# Substitutions at the interface of a nanobody designed against ferredoxin

## The starting design

The starting design is a 117-residue nanobody (VHH) modelled against ferredoxin, where it sits on a surface made largely of loops and helices. All structures and outcomes described here are computed, and none rests on a measurement.

Target sequence: MVKVTIDREGCISCEACWLLCPDFFEQNPNDELSQVTKPYRLGDDPAEGDAPASQEDCVREAADQCPVTVIFVED

Starting binder sequence: QLQLVESGGGLVQAGGSLRLSCTASGSTRGMGWFRQGPGKEREFVAYIRISRGRIYYADSVKGRFTISRDNAKNTLYLQMNSLKSEDTAVYYCAAIALEGGRYRVVWGKGTRVTVSS

Predicted structure:
């Protein structure tokens, strides 16, 4: 598993992360910012999650592709 | 493969204006402008989400820059007014596109803007 953190204040809602990795990232319906989906969310924090091995490749691609670099992956 | 071609960069005096253009060779879900100043990391400038028309600006450019798009020409614009020396940067166009069944962020080669004091 890898820990994933989103700096949601820096997110511009460009859609890249939830288009690339829809099982892990989603648009929050209230503020339109990126958040971690419930199955992977740590507690109730929309900014933090654990990605299992099956999601690591797409999560890393979403972080690499993020145009404002607000997605951080910790091994 | 999507191509993004920027133009409109140049030398301008502080207080002046420039208009940047970015033409896309195909469909995009959203487009935006980013910039990288001398010795700095790339930073966000403005973004437009195509399907819903939502527009986002960095705080540093709000009220001075206007992003717009001509859907018929598949062209993104950035109108830059009241330019300051700190606006000096290479400006990059970026877009979200579906390529080969996968979404990706595509970047242009950039256009240089120099604001003289």
């Amino acid at each position: 598993m890898v820990k994933v953190t989103i700096d949601r204040e820096g997110c511009i809602s460009c859609e890249a992360c939830w288009l690339l990795c829809p099982d892990f990232f989603e648009q929050n319906p209230n503020d339109e910012l990126s958040q971690v989906t419930k199955p992977y969310r740590l507690g109730d924090d929309p900014a933090e999650g654990d990605a299992p091995a099956s999601q690591e490749d797409c999560v890393r691609e979403a972080a690499d592709q993020c145009p404002v670099t607000v997605i951080f992956v910790e091994d | 493969q999507l191509q993004l071609v920027e133009s409109g960069g140049g030398l301008v005096q502080a207080g002046g204006s420039l208009r940047l253009s970015c033409t896309a060779s195909g469909s995009t879900r959203g487009m935006g402008w980013f910039r990288q100043g001398p010795g700095k990391e790339r930073e966000f400038v403005a973004y437009i989400r195509i399907s819903r028309g939502r527009i986002y600006y960095a705080d540093s450019v709000k009220g001075r820059f206007t992003i717009s798009r001509d859907n018929a020409k598949n062209t993104l614009y950035l109108q830059m007014n009241s330019l300051k020396s700190e606006d000096t940067a290479v400006y990059y166009c970026a877009a979200i596109a579906l390529e080969g069944g996968r979404y990706r962020v595509v970047w242009g080669k950039g256009t240089r803007v120099t604001v003289s004091s």

Numbering is sequential along each chain and follows no antibody scheme. Binder residues F34, F44, Y47, I96 and W107 cover a mostly nonpolar patch formed by target I12, C14, A16, P67 and V68. Binder Y56, Y103 and V105 lie against target S13, L19 and Q65, respectively, and R49 reaches target S13 and E15. Salt bridges join binder R29, R54 and R102 to target E15, E32 and E61.

Each trial makes one substitution in the reference, the best binder design up to that point.

## Contacts around target residues 12–16 and Q65

Trial 1 makes Y47V, replacing a tyrosine that rests on target I12 and C14 and hydrogen-bonds to the C14 backbone. With Y47V introduced, predicted affinity falls sharply. The variant has no reliable pose, perhaps because valine is too short to cover the same surface.

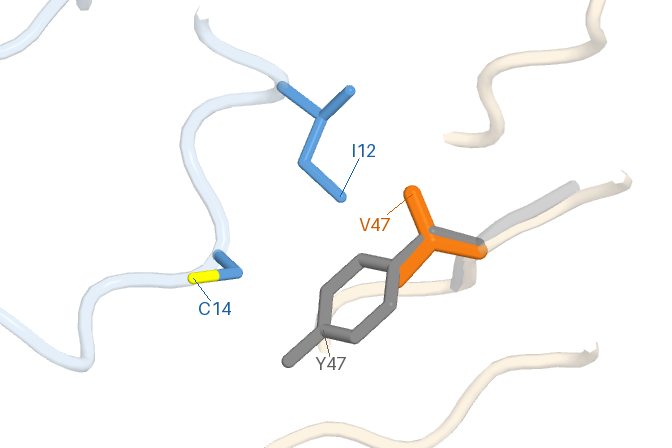
Y47V is shown with target I12 and C14, with the old side chain in gray, the new one in orange and target residues in blue. Only one of the repeated predictions is pictured each time, with dashes for its possible hydrogen bonds; the text counts only contacts that most of the models share.

Trial 2, Y56F, removes the hydroxyl from a ring that lies against target S13. Modelling suggests that Y56F has little effect on recognition of the target, and the reference is kept. Phenylalanine still meets S13, so the hydroxyl appears dispensable. The hydrogen bond from binder R49 moves from the backbone of S13 to its side chain.

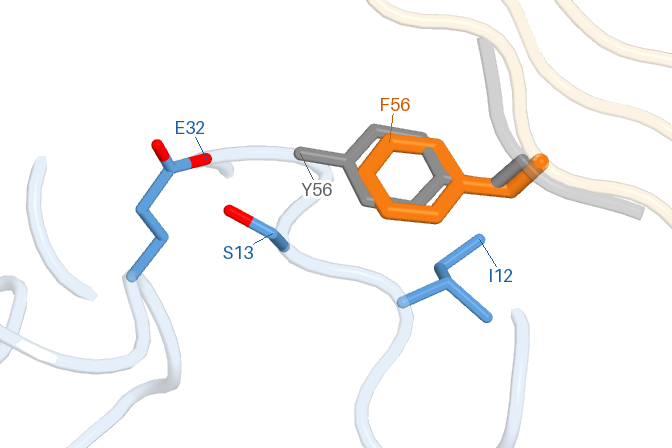
Y56F is shown with target I12, S13 and E32.

Trial 3, R104K, alters a residue that only grazes target Q65. Of the reference and the variant, neither is predicted to be the better binder, so R104 stays. Lysine is equally peripheral and keeps the charge, which may explain the tolerance, although binder F44 loses target V68 and R49 loses its bond to the S13 backbone.

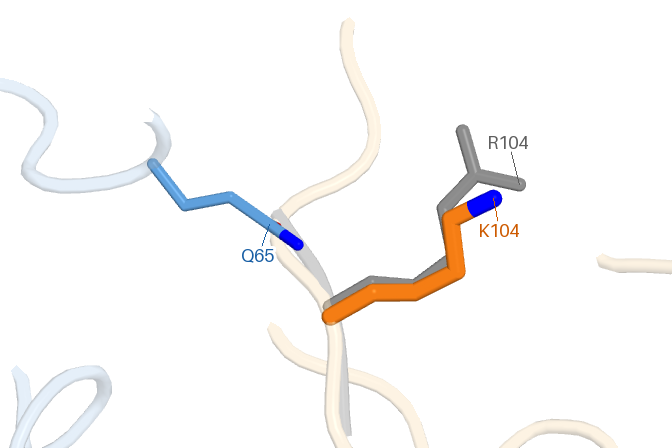
R104K is shown with target Q65.

Trial 4, Y47R, puts a long, charged side chain in place of the ring on target I12 and C14. The variant's computed affinity sinks far below that of the reference. No dependable binding mode emerges, suggesting that length cannot stand in for an aromatic face here.

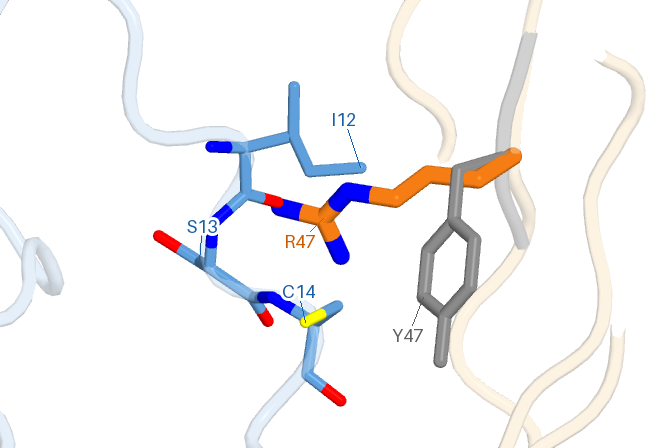
Y47R is overlaid on the reference pose beside target I12, S13 and C14.

Trial 5, I96D, replaces an isoleucine seated against target C14 and A16. Modelled binding strength seems far lower than for the reference. The variant cannot be placed with confidence, plausibly because a carboxylate would shed water against a nonpolar surface without compensation.

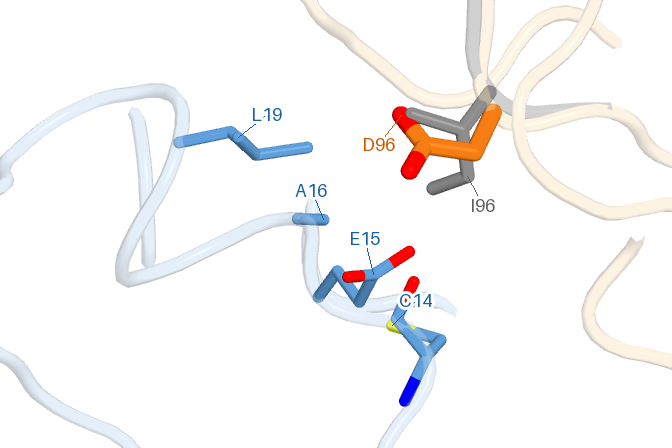
I96D is overlaid on the reference pose beside target C14, E15, A16 and L19.

Trial 6, Y56D, exchanges the ring on target S13 for a short acidic side chain. With this substitution, predicted affinity rises, and the variant becomes the reference. D56 only brushes target I12, but binder R49 gains a hydrogen bond to the I12 backbone and leans on S13 instead of E15. The benefit may be indirect, with the smaller residue letting R49 settle differently.

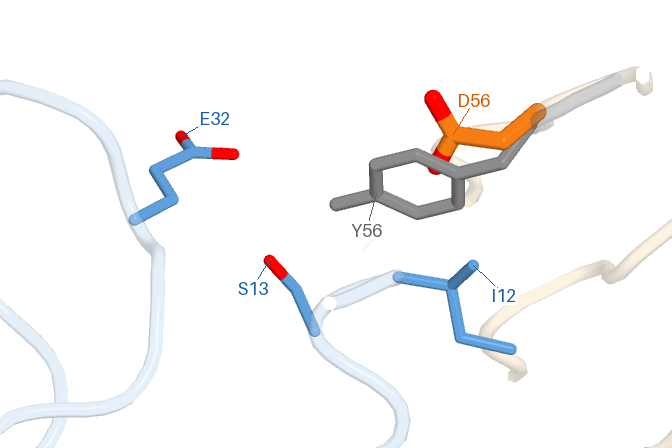
Y56D is shown with target I12, S13 and E32.

Trial 7, I96V, trims a side chain that touches target C14, E15 and A16 in the current reference. The model suggests that I96V enhances recognition, and it is carried forward with D56. Valine keeps C14 and A16 but leaves E15. Binder R54 gains a hydrogen bond to the target D31 backbone, while Y47 loses its bond to C14. A slightly smaller nonpolar group may fit this site more comfortably.

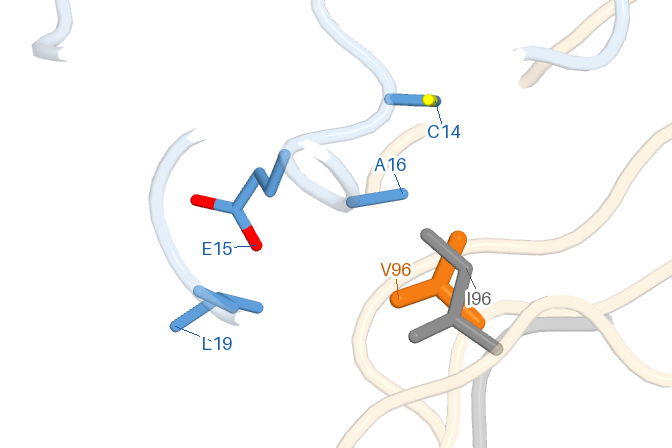
I96V is shown with target C14, E15, A16 and L19.

## The CDR3 region

Trial 8, Y103H, changes the tyrosine lying on target L19. Of the two designs, the reference is the better predicted binder. Histidine still touches L19, so the contacts do not explain the difference, though a smaller, more polar ring may suit leucine less well.

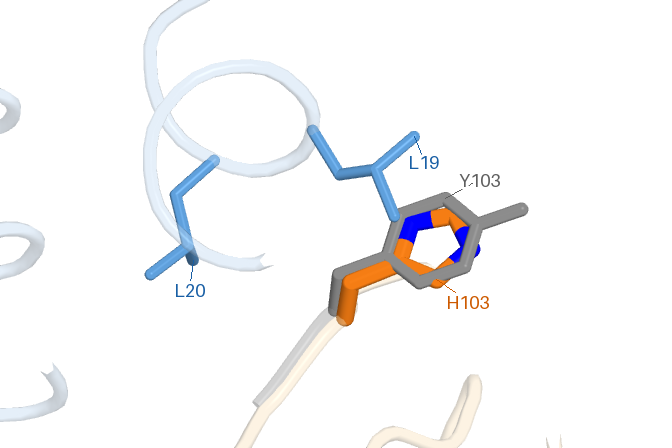
Y103H is shown with target L19 and L20.

Trial 9, V96D, introduces an acid where valine meets target C14 and A16. The variant's expected affinity drops far below that of the reference. As with I96D, no reliable pose results. Aspartate and valine are similar in size, which points to charge as the likely cause.

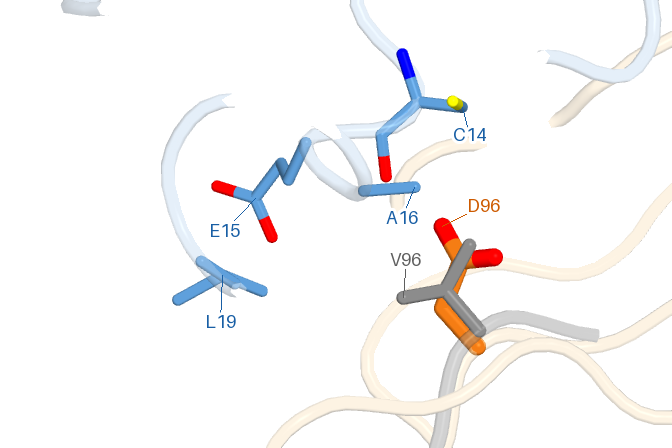
V96D is overlaid on the reference pose beside target C14, E15, A16 and L19.

Trial 10, V105H, replaces a valine that contacts target Q65 and P67 and hydrogen-bonds to Q65 through its own backbone. Predicted binding appears much weaker than for the reference. Histidine keeps that bond and the P67 contact, reaches target C14 and adds a bond to the Q65 backbone. These contacts do not account for the loss, but the cost of accommodating a larger ring might.

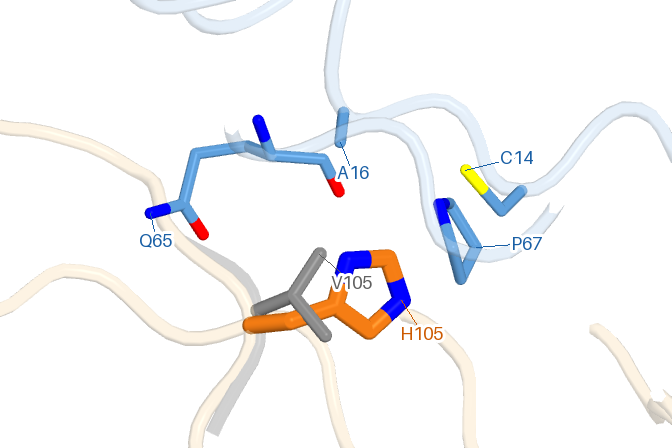
V105H is shown with target C14, A16, Q65 and P67.

## The surface facing target I12

Trial 11, D56T, changes the aspartate that skims target I12. With D56T introduced, computed affinity rises, and the reference now carries T56 and V96. Threonine rests against I12, and binder R49 gains hydrogen bonds to target S13 and Q27. Threonine's methyl group probably suits the isoleucine, and removing a negative charge near an acidic surface may also help.

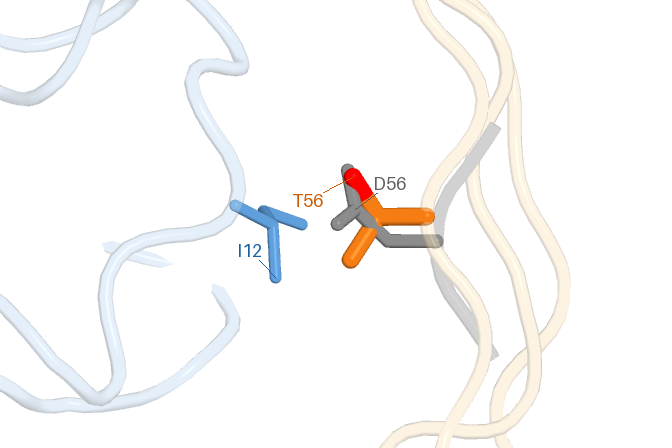
D56T is shown with target I12.

Trial 12, Y47T, places threonine where the tyrosine covers target I12 and C14. Modelling suggests that Y47T severely hinders recognition. The binder's placement becomes uncertain, as with valine and arginine. The reference already lacks the Y47 hydrogen bond, so the ring itself is probably what matters.

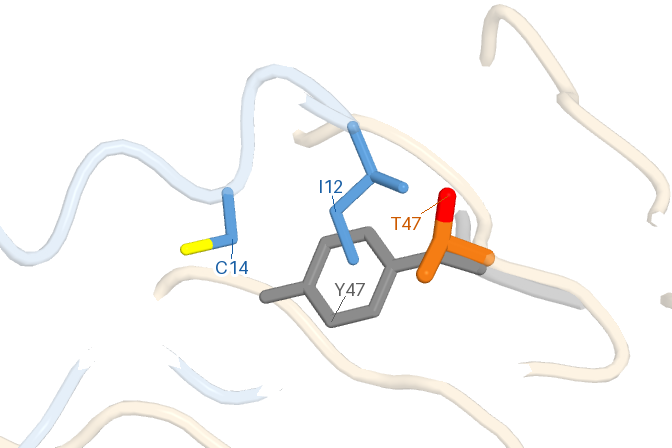
Y47T is overlaid on the reference pose beside target I12 and C14.

## Contacts with target L19 and P67

Trial 13, Y103P, substitutes proline for the tyrosine on target L19. Between the reference and this variant, the prediction favors the reference. Proline touches both L19 and target L20, but like histidine it lacks tyrosine's broad face, and it may also constrain the loop.

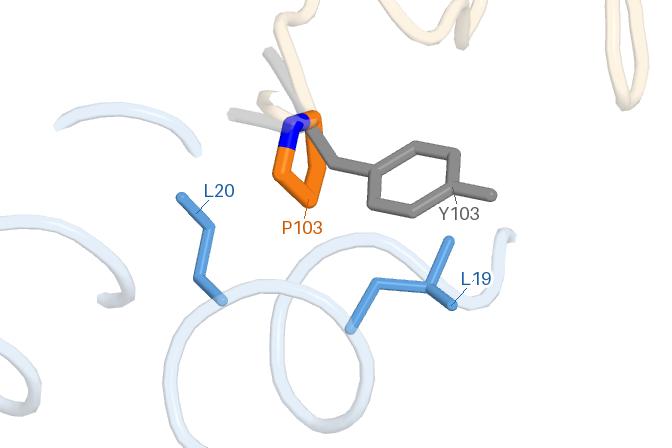
Y103P is shown with target L19 and L20.

Trial 14, V105Y, enlarges the residue against target Q65 and P67. The variant's modelled affinity sinks far below that of the reference. Tyrosine keeps the backbone hydrogen bond and contacts target C14, A16 and P67, while binder V96 loses C14 and binder F34 loses V68. Together with V105H, this suggests that a ring here crowds the interface.

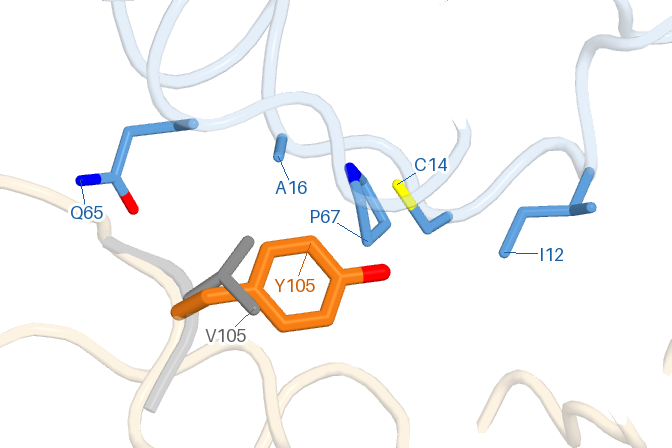
V105Y is shown with target I12, C14, A16, Q65 and P67.

## The polar edge and the adjoining nonpolar patch

Trial 15, R54S, removes an arginine that touches target S13, hydrogen-bonds to the D31 backbone and forms a salt bridge with E32. Computed binding strength seems lower than for the reference. Serine makes no consistent target contact. Binder R49 trades its S13 bond and E15 contact for a bond to the I12 backbone, and F34 loses target V68. The lost reach and charge pairing probably contribute.

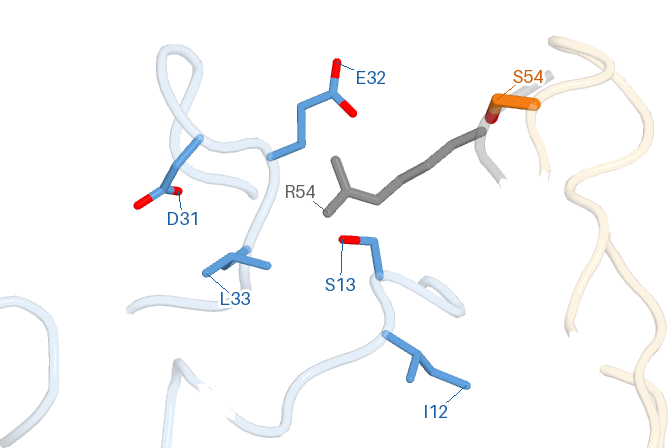
R54S is shown with target I12, S13, D31, E32 and L33.

Trial 16, R49S, shortens a residue that hydrogen-bonds to target S13 and Q27 and lies along E15. With R49S in place, predicted affinity falls. Serine scarcely reaches S13. Binder Y47 regains its bond to the C14 backbone, R52 lies against target E32, and R54 switches from packing to hydrogen bonding at S13, but these adjustments apparently do not compensate.

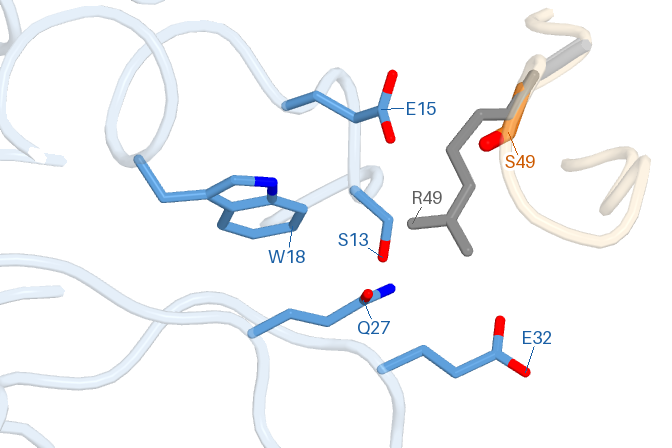
R49S is shown with target S13, E15, W18, Q27 and E32.

Trial 17, R49I, puts a nonpolar side chain in place of the same arginine at target S13, E15 and Q27. The model suggests that R49I hinders recognition. Isoleucine touches S13, while binder R54 loses its S13 and D31 contacts and F34 loses target V68. Neither isoleucine nor serine reproduces the arginine's hydrogen bonds, which may explain both results.

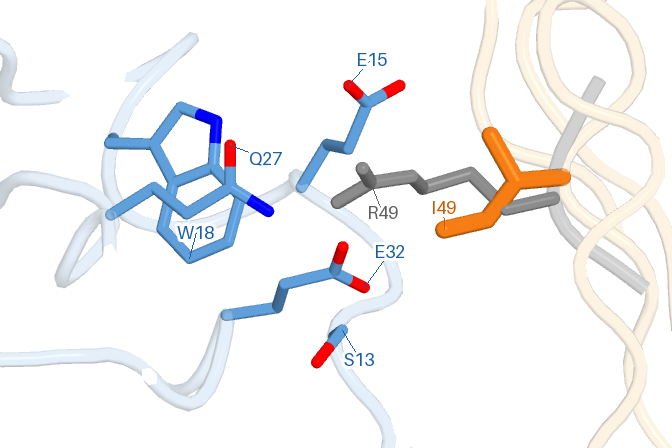
R49I is shown with target S13, E15, W18, Q27 and E32.

Trial 18, V96W, introduces tryptophan where valine sits on target C14 and A16. Of the two designs, the reference is by far the better predicted binder. The variant finds no trustworthy pose, most likely because the indole is too large for the site.

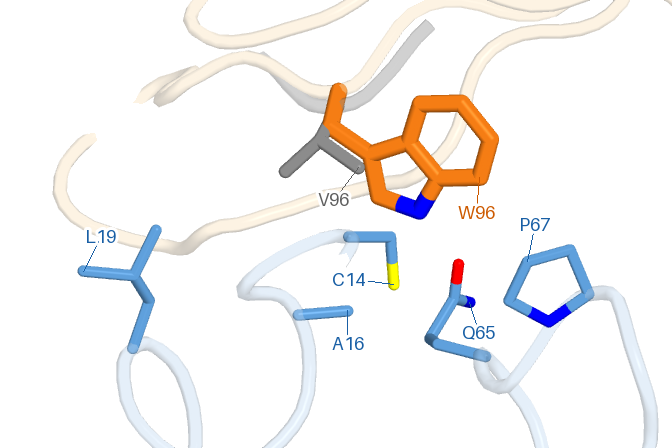
V96W is overlaid on the reference pose beside target C14, A16, L19, Q65 and P67.

## The whole interface

The best design overall is the reference established in trial 11. It differs from the start by Y56T and I96V and is predicted to bind far better.

Final binder sequence: QLQLVESGGGLVQAGGSLRLSCTASGSTRGMGWFRQGPGKEREFVAYIRISRGRITYADSVKGRFTISRDNAKNTLYLQMNSLKSEDTAVYYCAAVALEGGRYRVVWGKGTRVTVSS

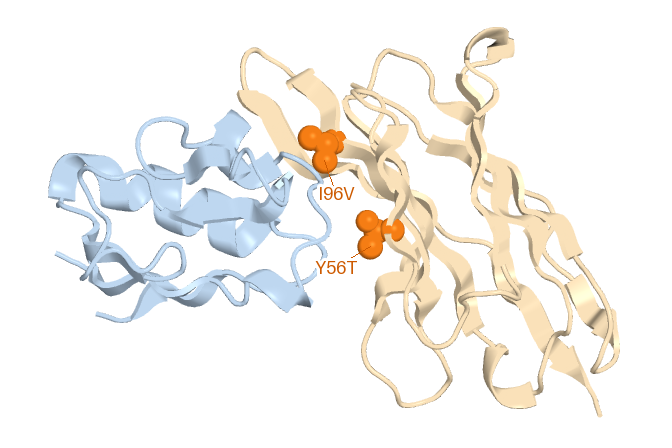
The final complex is shown with the target in pale blue, the binder in pale orange and the substituted side chains, T56 and V96, as orange spheres.

The predictions favor a binder that covers the target's nonpolar patch with closely fitted side chains. Binder position 47 favors tyrosine over target I12 and C14. Position 96 favors a compact aliphatic residue, with valine ahead of isoleucine, and position 105 also favors valine. Position 56 does better with a small side chain than an aromatic one, best of all threonine against target I12, whereas position 103 prefers tyrosine to histidine or proline against target L19.

At the polar edge, the predictions favor long, positively charged hydrogen-bond donors: binder R49 toward target S13 and Q27, and R54 toward D31 and E32. Binder F34, F44 and W107 add nonpolar cover, and R29, R52 and R102 add salt bridges, although no trial tests them.

The substitutions most disfavored in the models remove the ring at 47, put an acid or great bulk at 96, or put a ring at 105, even when that ring reaches more of the target.